Single mutations in a nanobody against translation initiation factor 1A

The target is translation initiation factor 1A from Candidatus Thermoplasmatota, or possibly one domain of it: MEERETDHEGSNEIKGDFGEGVEQRIPLPNRQKGEMMAIVEQHMGGGRLRVLCEDDKARLARIPGKIKKRRWIRTGGLIIIKPWDFQMDKADVVYRYTPTQVANLARKNLIPESLRAFI

The starting binder is a nanobody of 123 residues: QVQLVESGGGLVQAGGSLRLSCAASGSIGNALRQGWYRQAPGKERELVAAIDRDGSTIYADSVKGRFTISRDNAKNTVYLQMNSLKPEDTAVYYCNFWFREYLGGGTVITQYWGKGTPVTVSS

Modelled complex:
């Protein structure tokens, strides 16, 4: 319940409307650190996803153990990923958006054009 | 499984026009995105144009104002009208469709590719 101003380059939160006067922060990708949005194309098993990223590249994304409720990551779901430094066709999942968060992002026109068809 | 067959490619002089067609073996009305990619020798495949379910279009900057994507859902066909062609448009052109499919108790987002139709633009 704290209001957070950005404290690092290129990374922001936005205020989302969750109904009934509820306001929550929705994370955005830290673009300075190479994070970007992606759509889940398919679960590949073993904590891996095939994802379509906002730069129009497909990647194999790993879901790190710290990501909670990983079984709630669905096909067509919106996530933040970070490509690996030395294997740019690979990535880690950084964040999973909820459907309500996706709706907020869509209303604010914050979903990349390349991904909008898949939401 | 959907099969895609491109047609309309060929040799054309610079400044000329071609119209590519992509006929699908099944309904295209449920596609998430219908589009055209191209690949020139020694280059990566690149998006040329796409049309989404809601009718929104995307064009590569290099083709804006010269190329027009359209579709006819009744004929399960997507078109690419290419005007004012340049030698740098020389490539193999591929149609590409994206679908949401239900497979084995889950959904996947799947793409299908045609085999490609060559376009050569001579000076």
């Amino acid at each position: 319940m704290e209001e957070r101003e950005t404290d690092h380059e290129g990374s922001n939160e936005i205020k989302g409307d969750f109904g009934e006067g509820v306001e929550q922060r929705i994370p955005l990708p830290n673009r300075q650190k190479g994070e970007m949005m992606a759509i889940v194309e398919q679960h590949m098993g073993g904590g891996r996803l095939r994802v379509l990223c906002e730069d129009d590249k497909a990647r194999l994304a790993r879901i790190p153990g710290k990501i909670k409720k990983r079984r709630w990551i669905r096909t067509g779901g919106l996530i933040i990923i970070k490509p690996w430094d030395f294997q740019m066709d690979k990535a880690d999942v950084v964040y999973r958006y909820t459907p309500t968060q996706v709706a907020n992002l869509a209303r604010k026109n914050l979903i990349p054009e390349s991904l909008r068809a898949f939401i | 499984q959907v099969q895609l067959v491109e047609s309309g490619g060929g040799l054309v002089q610079a400044g000329g026009s071609l119209r590519l067609s992509c006929a699908a073996s099944g309904s295209i009305g449920n596609a998430l995105r219908q589009g055209w990619y191209r690949q020139a020798p020694g280059k990566e495949r690149e998006l040329v144009a796409a049309i989404d379910r809601d009718g929104s279009t995307i064009y590569a900057d290099s083709v804006k104002g010269r190329f027009t994507i359209s579709r006819d859902n009744a004929k399960n066909t997507v078109y690419l009208q290419m005007n004012s062609l340049k030698p740098e448009d020389t490539a193999v052109y591929y149609c590409n469709f994206w679908f949401r499919e239900y497979l084995g108790g889950g959904t996947v987002i799947t793409q299908y590719w045609g085999k490609g139709t060559p376009v050569t633009v001579s000076s």

The site combines a helical stretch of the target, carrying E113, S114, A117 and F118, with a group of strands and a loop at T75. On the helical side, binder L32 in CDR1 rests on target F118, while binder R33 lies against A117 and F118 and hydrogen-bonds to the backbone of S114. From CDR2, D52 meets target A117 and I58 meets target E113.

CDR3 bridges the two sides. Its W98 and I109 both lie against target E41 and F118, and I109 also pairs backbone to backbone with E41. Numbering runs sequentially along each chain and follows no antibody scheme. All structures and binding effects described here are computed predictions, not measurements. Each variant is made from, and compared with, the best design so far, called the reference.

For N30G, predicted binding is weakened relative to the reference, here the starting design. Neither asparagine nor glycine at this CDR1 position keeps a steady contact with the target. CDR3 changes nonetheless: R100 loses a hydrogen bond to the backbone of target T75, and I109 no longer packs against target E41. Glycine allows more backbone freedom, so a looser CDR1 may disturb the neighboring loop. N30 stays.

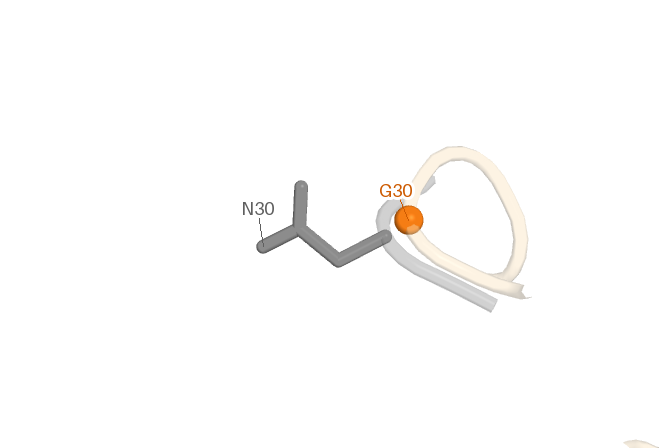
N30G, with the old side chain in gray and the new in orange; target residues, blue in close-ups, are too distant to be drawn here. Only one of the repeated predictions is pictured each time, with dashes for its possible hydrogen bonds; the text follows the consensus of the predictions, so the two can differ.

Set against the reference, T57P is predicted to be far worse. T57 in CDR2 only grazes target E113, yet with proline there the nanobody cannot be placed on the target with confidence. Proline restricts the backbone and removes both the amide hydrogen and the threonine hydroxyl, which could distort the segment that presents binder I58.

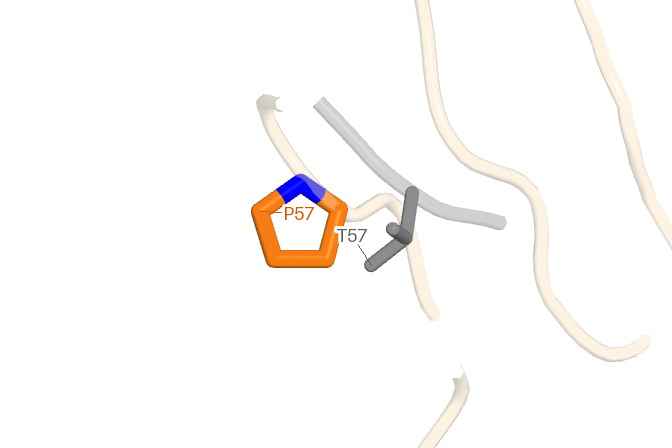
The T57P mutation, with no target residue near enough to be drawn.

V108T leaves the nanobody a much weaker binder in the prediction. V108 in CDR3 sits against target Q42, whereas the variant has no reliable bound arrangement. Threonine has nearly the shape of valine but exchanges a methyl group for a hydroxyl. The result suggests that nonpolar character matters here, perhaps because the hydroxyl would give up water without finding a partner.

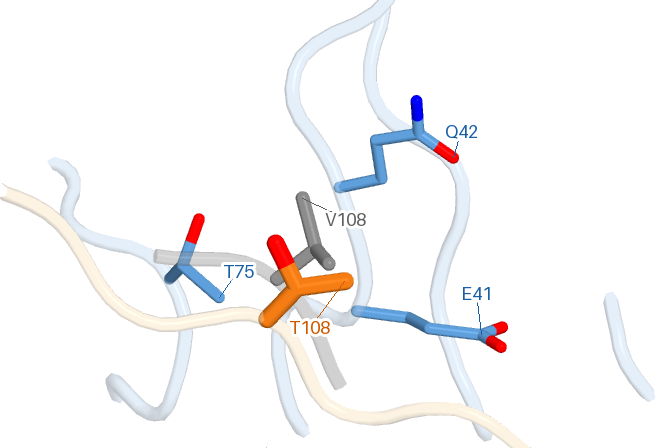
V108T beside target E41, Q42 and T75.

The T57N variant is classed as strongly reducing predicted affinity. The light touch of binder T57 on target E113 again gives way to an uncertain complex. Asparagine is polar and keeps its backbone amide hydrogen, so the peculiarities of proline cannot explain both results at this position. Both replacements lack the β-branch of threonine, which favors an extended backbone and may support CDR2.

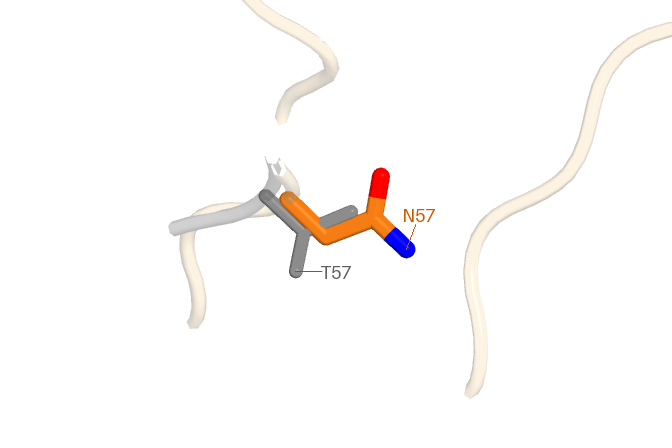
T57N laid onto the pose of the reference, with no target residue within drawing range.

Introducing G106Q into the binder greatly raises its predicted affinity for the target. G106 in CDR3 has no lasting contact, but glutamine reaches the backbone of target H43 and forms a hydrogen bond. This extends the hold of CDR3 along the strand that carries E41 and Q42, a plausible source of the gain. Binder R100 loses its bond to the backbone of target T75, so that bond appears dispensable. The G106Q variant becomes the reference.

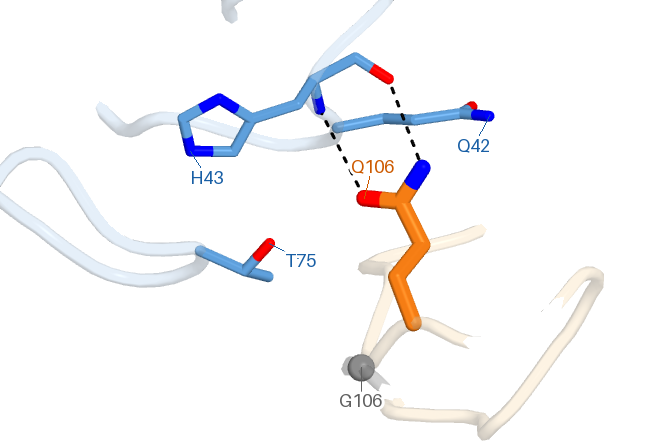
G106Q with target Q42, H43 and T75.

With I58R, modelled binding is greatly weakened relative to the new reference. Isoleucine at this CDR2 position packs against target E113; arginine instead lies against S114 and forms a salt bridge with target D56. Meanwhile binder R33 loses its packing on target A117 and a hydrogen bond that it makes in the reference to the E113 backbone, and binder Q106 loses its bond to H43. The long, charged side chain may shift the whole nanobody, at a cost the salt bridge does not repay.

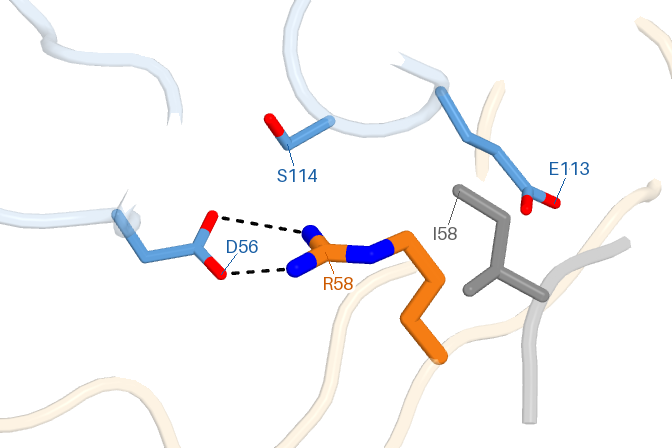
I58R among target D56, E113 and S114.

Compared with the reference, Q106N comes out far worse in the calculation. The hydrogen bond to the backbone of target H43 disappears, and asparagine finds no stable contact in its place. It has the same amide group as glutamine on a chain one methylene shorter. The benefit of Q106 therefore seems to depend on reach, and not simply on replacing a flexible glycine.

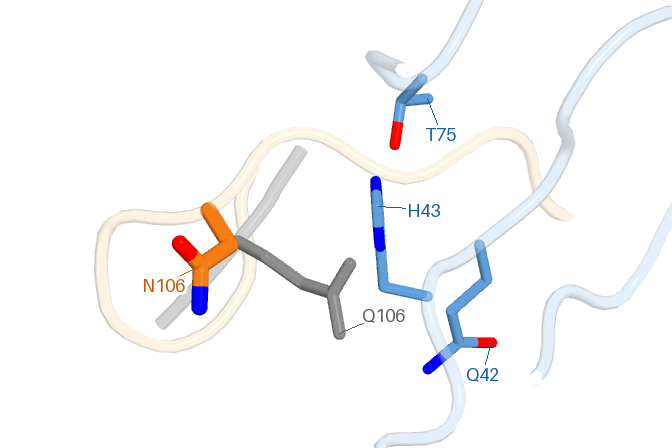
Q106N with target Q42, H43 and T75.

L32I is expected to leave the nanobody a weaker binder. Leucine in CDR1 rests on target F118, and isoleucine contacts A117 as well as F118, so the contacts alone do not explain the loss. Moving the branch closer to the backbone may give a less comfortable fit. L32 is retained.

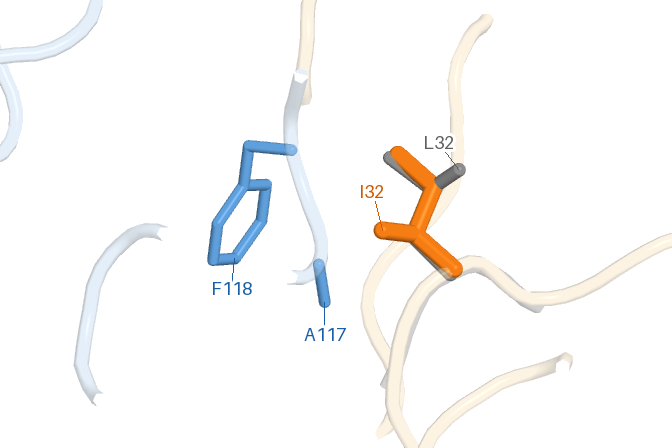
L32I next to target A117 and F118.

The prediction classes D52N as affinity-reducing. Both side chains at this CDR2 position lie against target A117, but binder R33 loses its hydrogen bond to the backbone of target E113. The mutation removes a negative charge with little change in size. That charge might help orient R33, although this variant alone cannot show that the lost bond causes the decline.

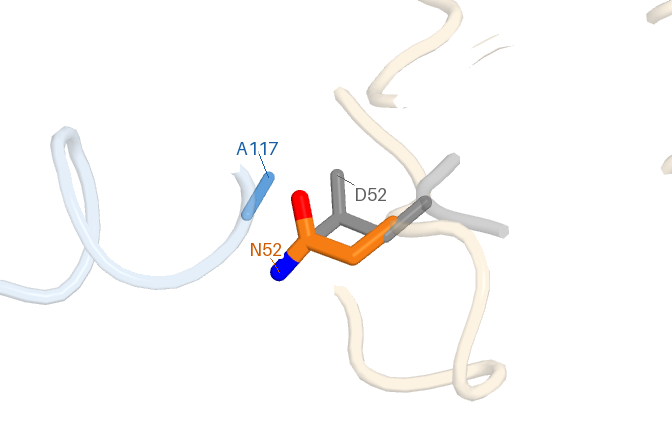
D52N beside target A117.

Introducing D52S into the binder raises its computed affinity. The smaller serine only brushes target A117, and binder Y37, in the framework, comes to rest against target D56. The charge at position 52 and the bond from R33 to E113 are lost just as in D52N, so neither loss decides the outcome alone. A reasonable inference is that the smaller side chain lets the framework settle closer to the target. The reference now carries D52S+G106Q.

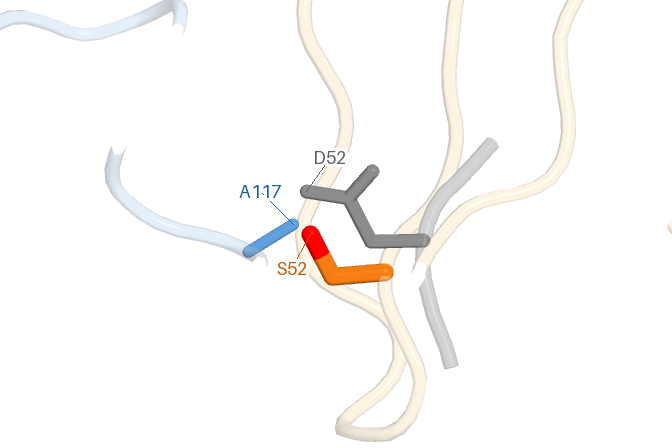
D52S beside target A117.

For R33I, predicted binding is sharply weakened relative to this reference. R33 in CDR1 hydrogen-bonds to the backbone of target S114 and lies across A117 and F118; with isoleucine, no dependable complex emerges. Isoleucine offers nonpolar surface, but it is shorter and its side chain cannot donate a hydrogen bond, so it probably replaces only part of what arginine does.

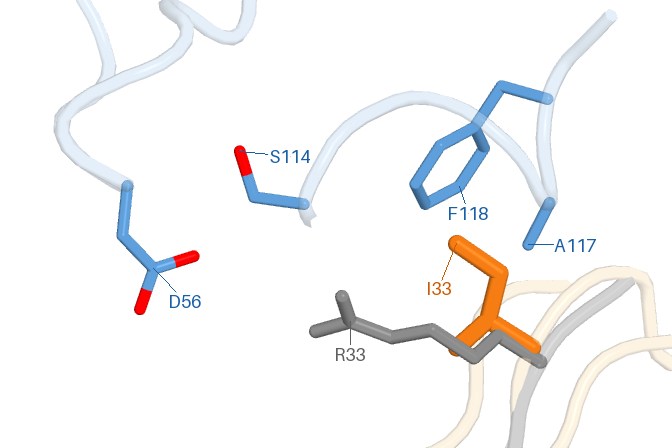
R33I laid onto the pose of the reference, with target D56, S114, A117 and F118.

Against the same reference, R33F is computed to be far worse. The contacts of arginine with the target helix again give way to an unresolved placement. An aromatic ring could in principle pack against target F118, but it is rigid and cannot bond to the S114 backbone. Together, the two replacements suggest that this position needs a long, flexible stem with a polar tip.

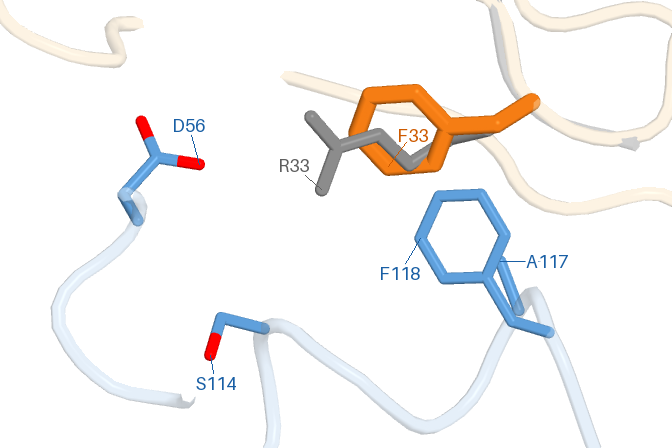
R33F overlaid on the pose of the reference, with target D56, S114, A117 and F118.

L32F leaves the nanobody a far weaker predicted binder. Where leucine meets target F118, the larger ring yields no trustworthy binding geometry. Both isoleucine and phenylalanine are hydrophobic and both fall short, so the shape of the side chain at binder position 32 seems to matter as well as its nonpolar character.

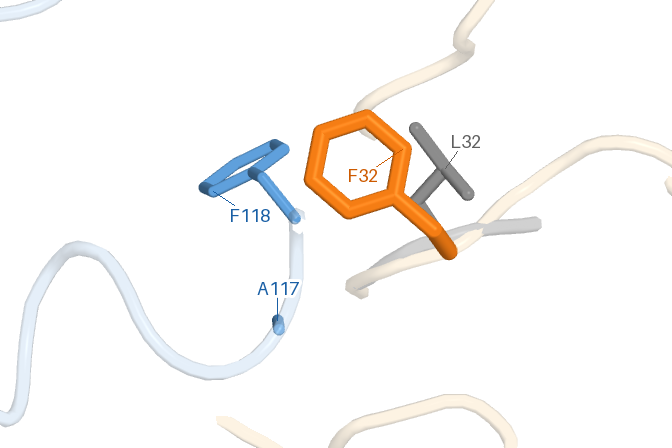
L32F superimposed on the pose of the reference, with target A117 and F118.

The S52W variant is classed as strongly affinity-reducing in the model. Serine makes only slight contact with target A117, and with tryptophan the position of the nanobody becomes uncertain. The bulky indole probably has no room between CDR2 and the target helix, which agrees with the advantage of serine over aspartate and asparagine. S52 stays.

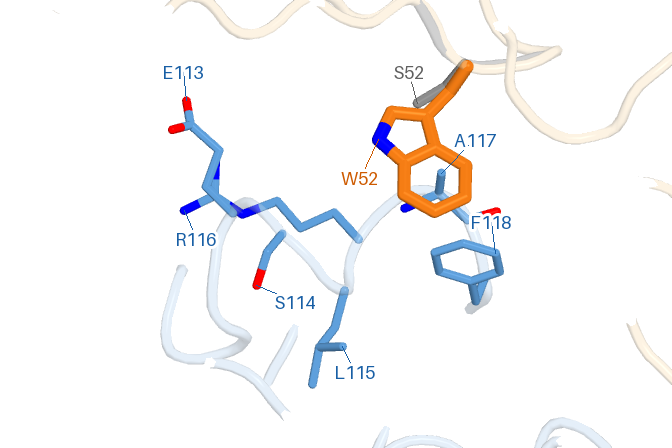
S52W laid onto the pose of the reference, with target residues E113 through F118.

Introducing R100L into the binder greatly lowers its expected affinity. In the reference, R100 of CDR3 only skims target G76 and F118. Leucine skims T75 instead, and binder T107 gains packing against T75. These small changes do not account for so large a loss. Arginine may contribute through its charge or by shaping CDR3, and it is kept.

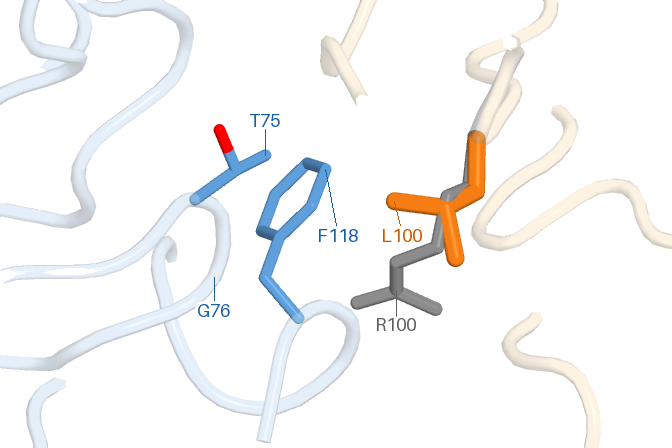
R100L with target T75, G76 and F118.

The best design overall is D52S+G106Q, which has a confidently modelled interface and is predicted to bind far better than the starting nanobody: QVQLVESGGGLVQAGGSLRLSCAASGSIGNALRQGWYRQAPGKERELVAAISRDGSTIYADSVKGRFTISRDNAKNTVYLQMNSLKPEDTAVYYCNFWFREYLGGQTVITQYWGKGTPVTVSS

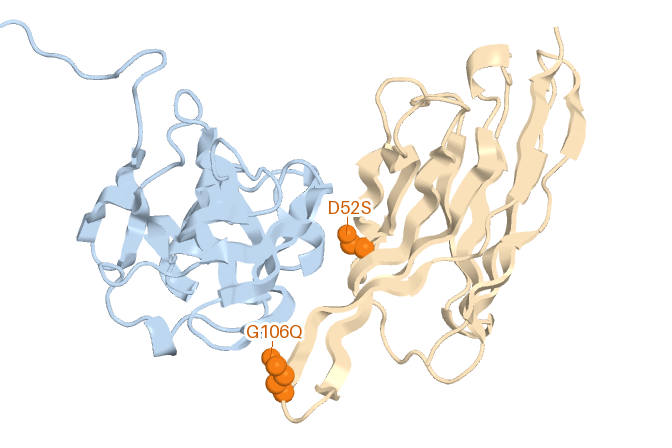
The whole final complex, with the target in pale blue, the binder in pale orange and the side chains changed by D52S+G106Q as orange spheres.

Along the target strand from E41 to H43, the predictions favor a CDR3 that combines hydrogen bonds to the backbone with nonpolar packing. Binder position 106 does best with glutamine, long enough to reach H43, and position 108 with valine against Q42. In the final model, binder I109 pairs with the E41 backbone, uses its own backbone to bond to target R50, and packs against E41, T75 and F118. The backbone of binder T107 bonds to T75, and W98 covers target E41, L52 and F118. W98, T107 and I109 are never varied, so their importance is inferred from contacts alone.

At the target helix, the predictions favor a close fit: leucine at binder position 32 against F118, arginine at 33 for the S114 backbone and the surface of A117 and F118, and isoleucine at 58 against E113. A small serine is preferred at 52, and with it framework Y37 packs against and hydrogen-bonds to target D56.

The predictions disfavor aromatic bulk at binder positions 32, 33 and 52, isoleucine at 32 or 33, asparagine at 52 or 106, a hydroxyl at 108, and arginine at 58 despite its salt bridge. They also favor keeping N30, T57 and R100, which have little or no contact with the target but lose predicted affinity with every replacement tried.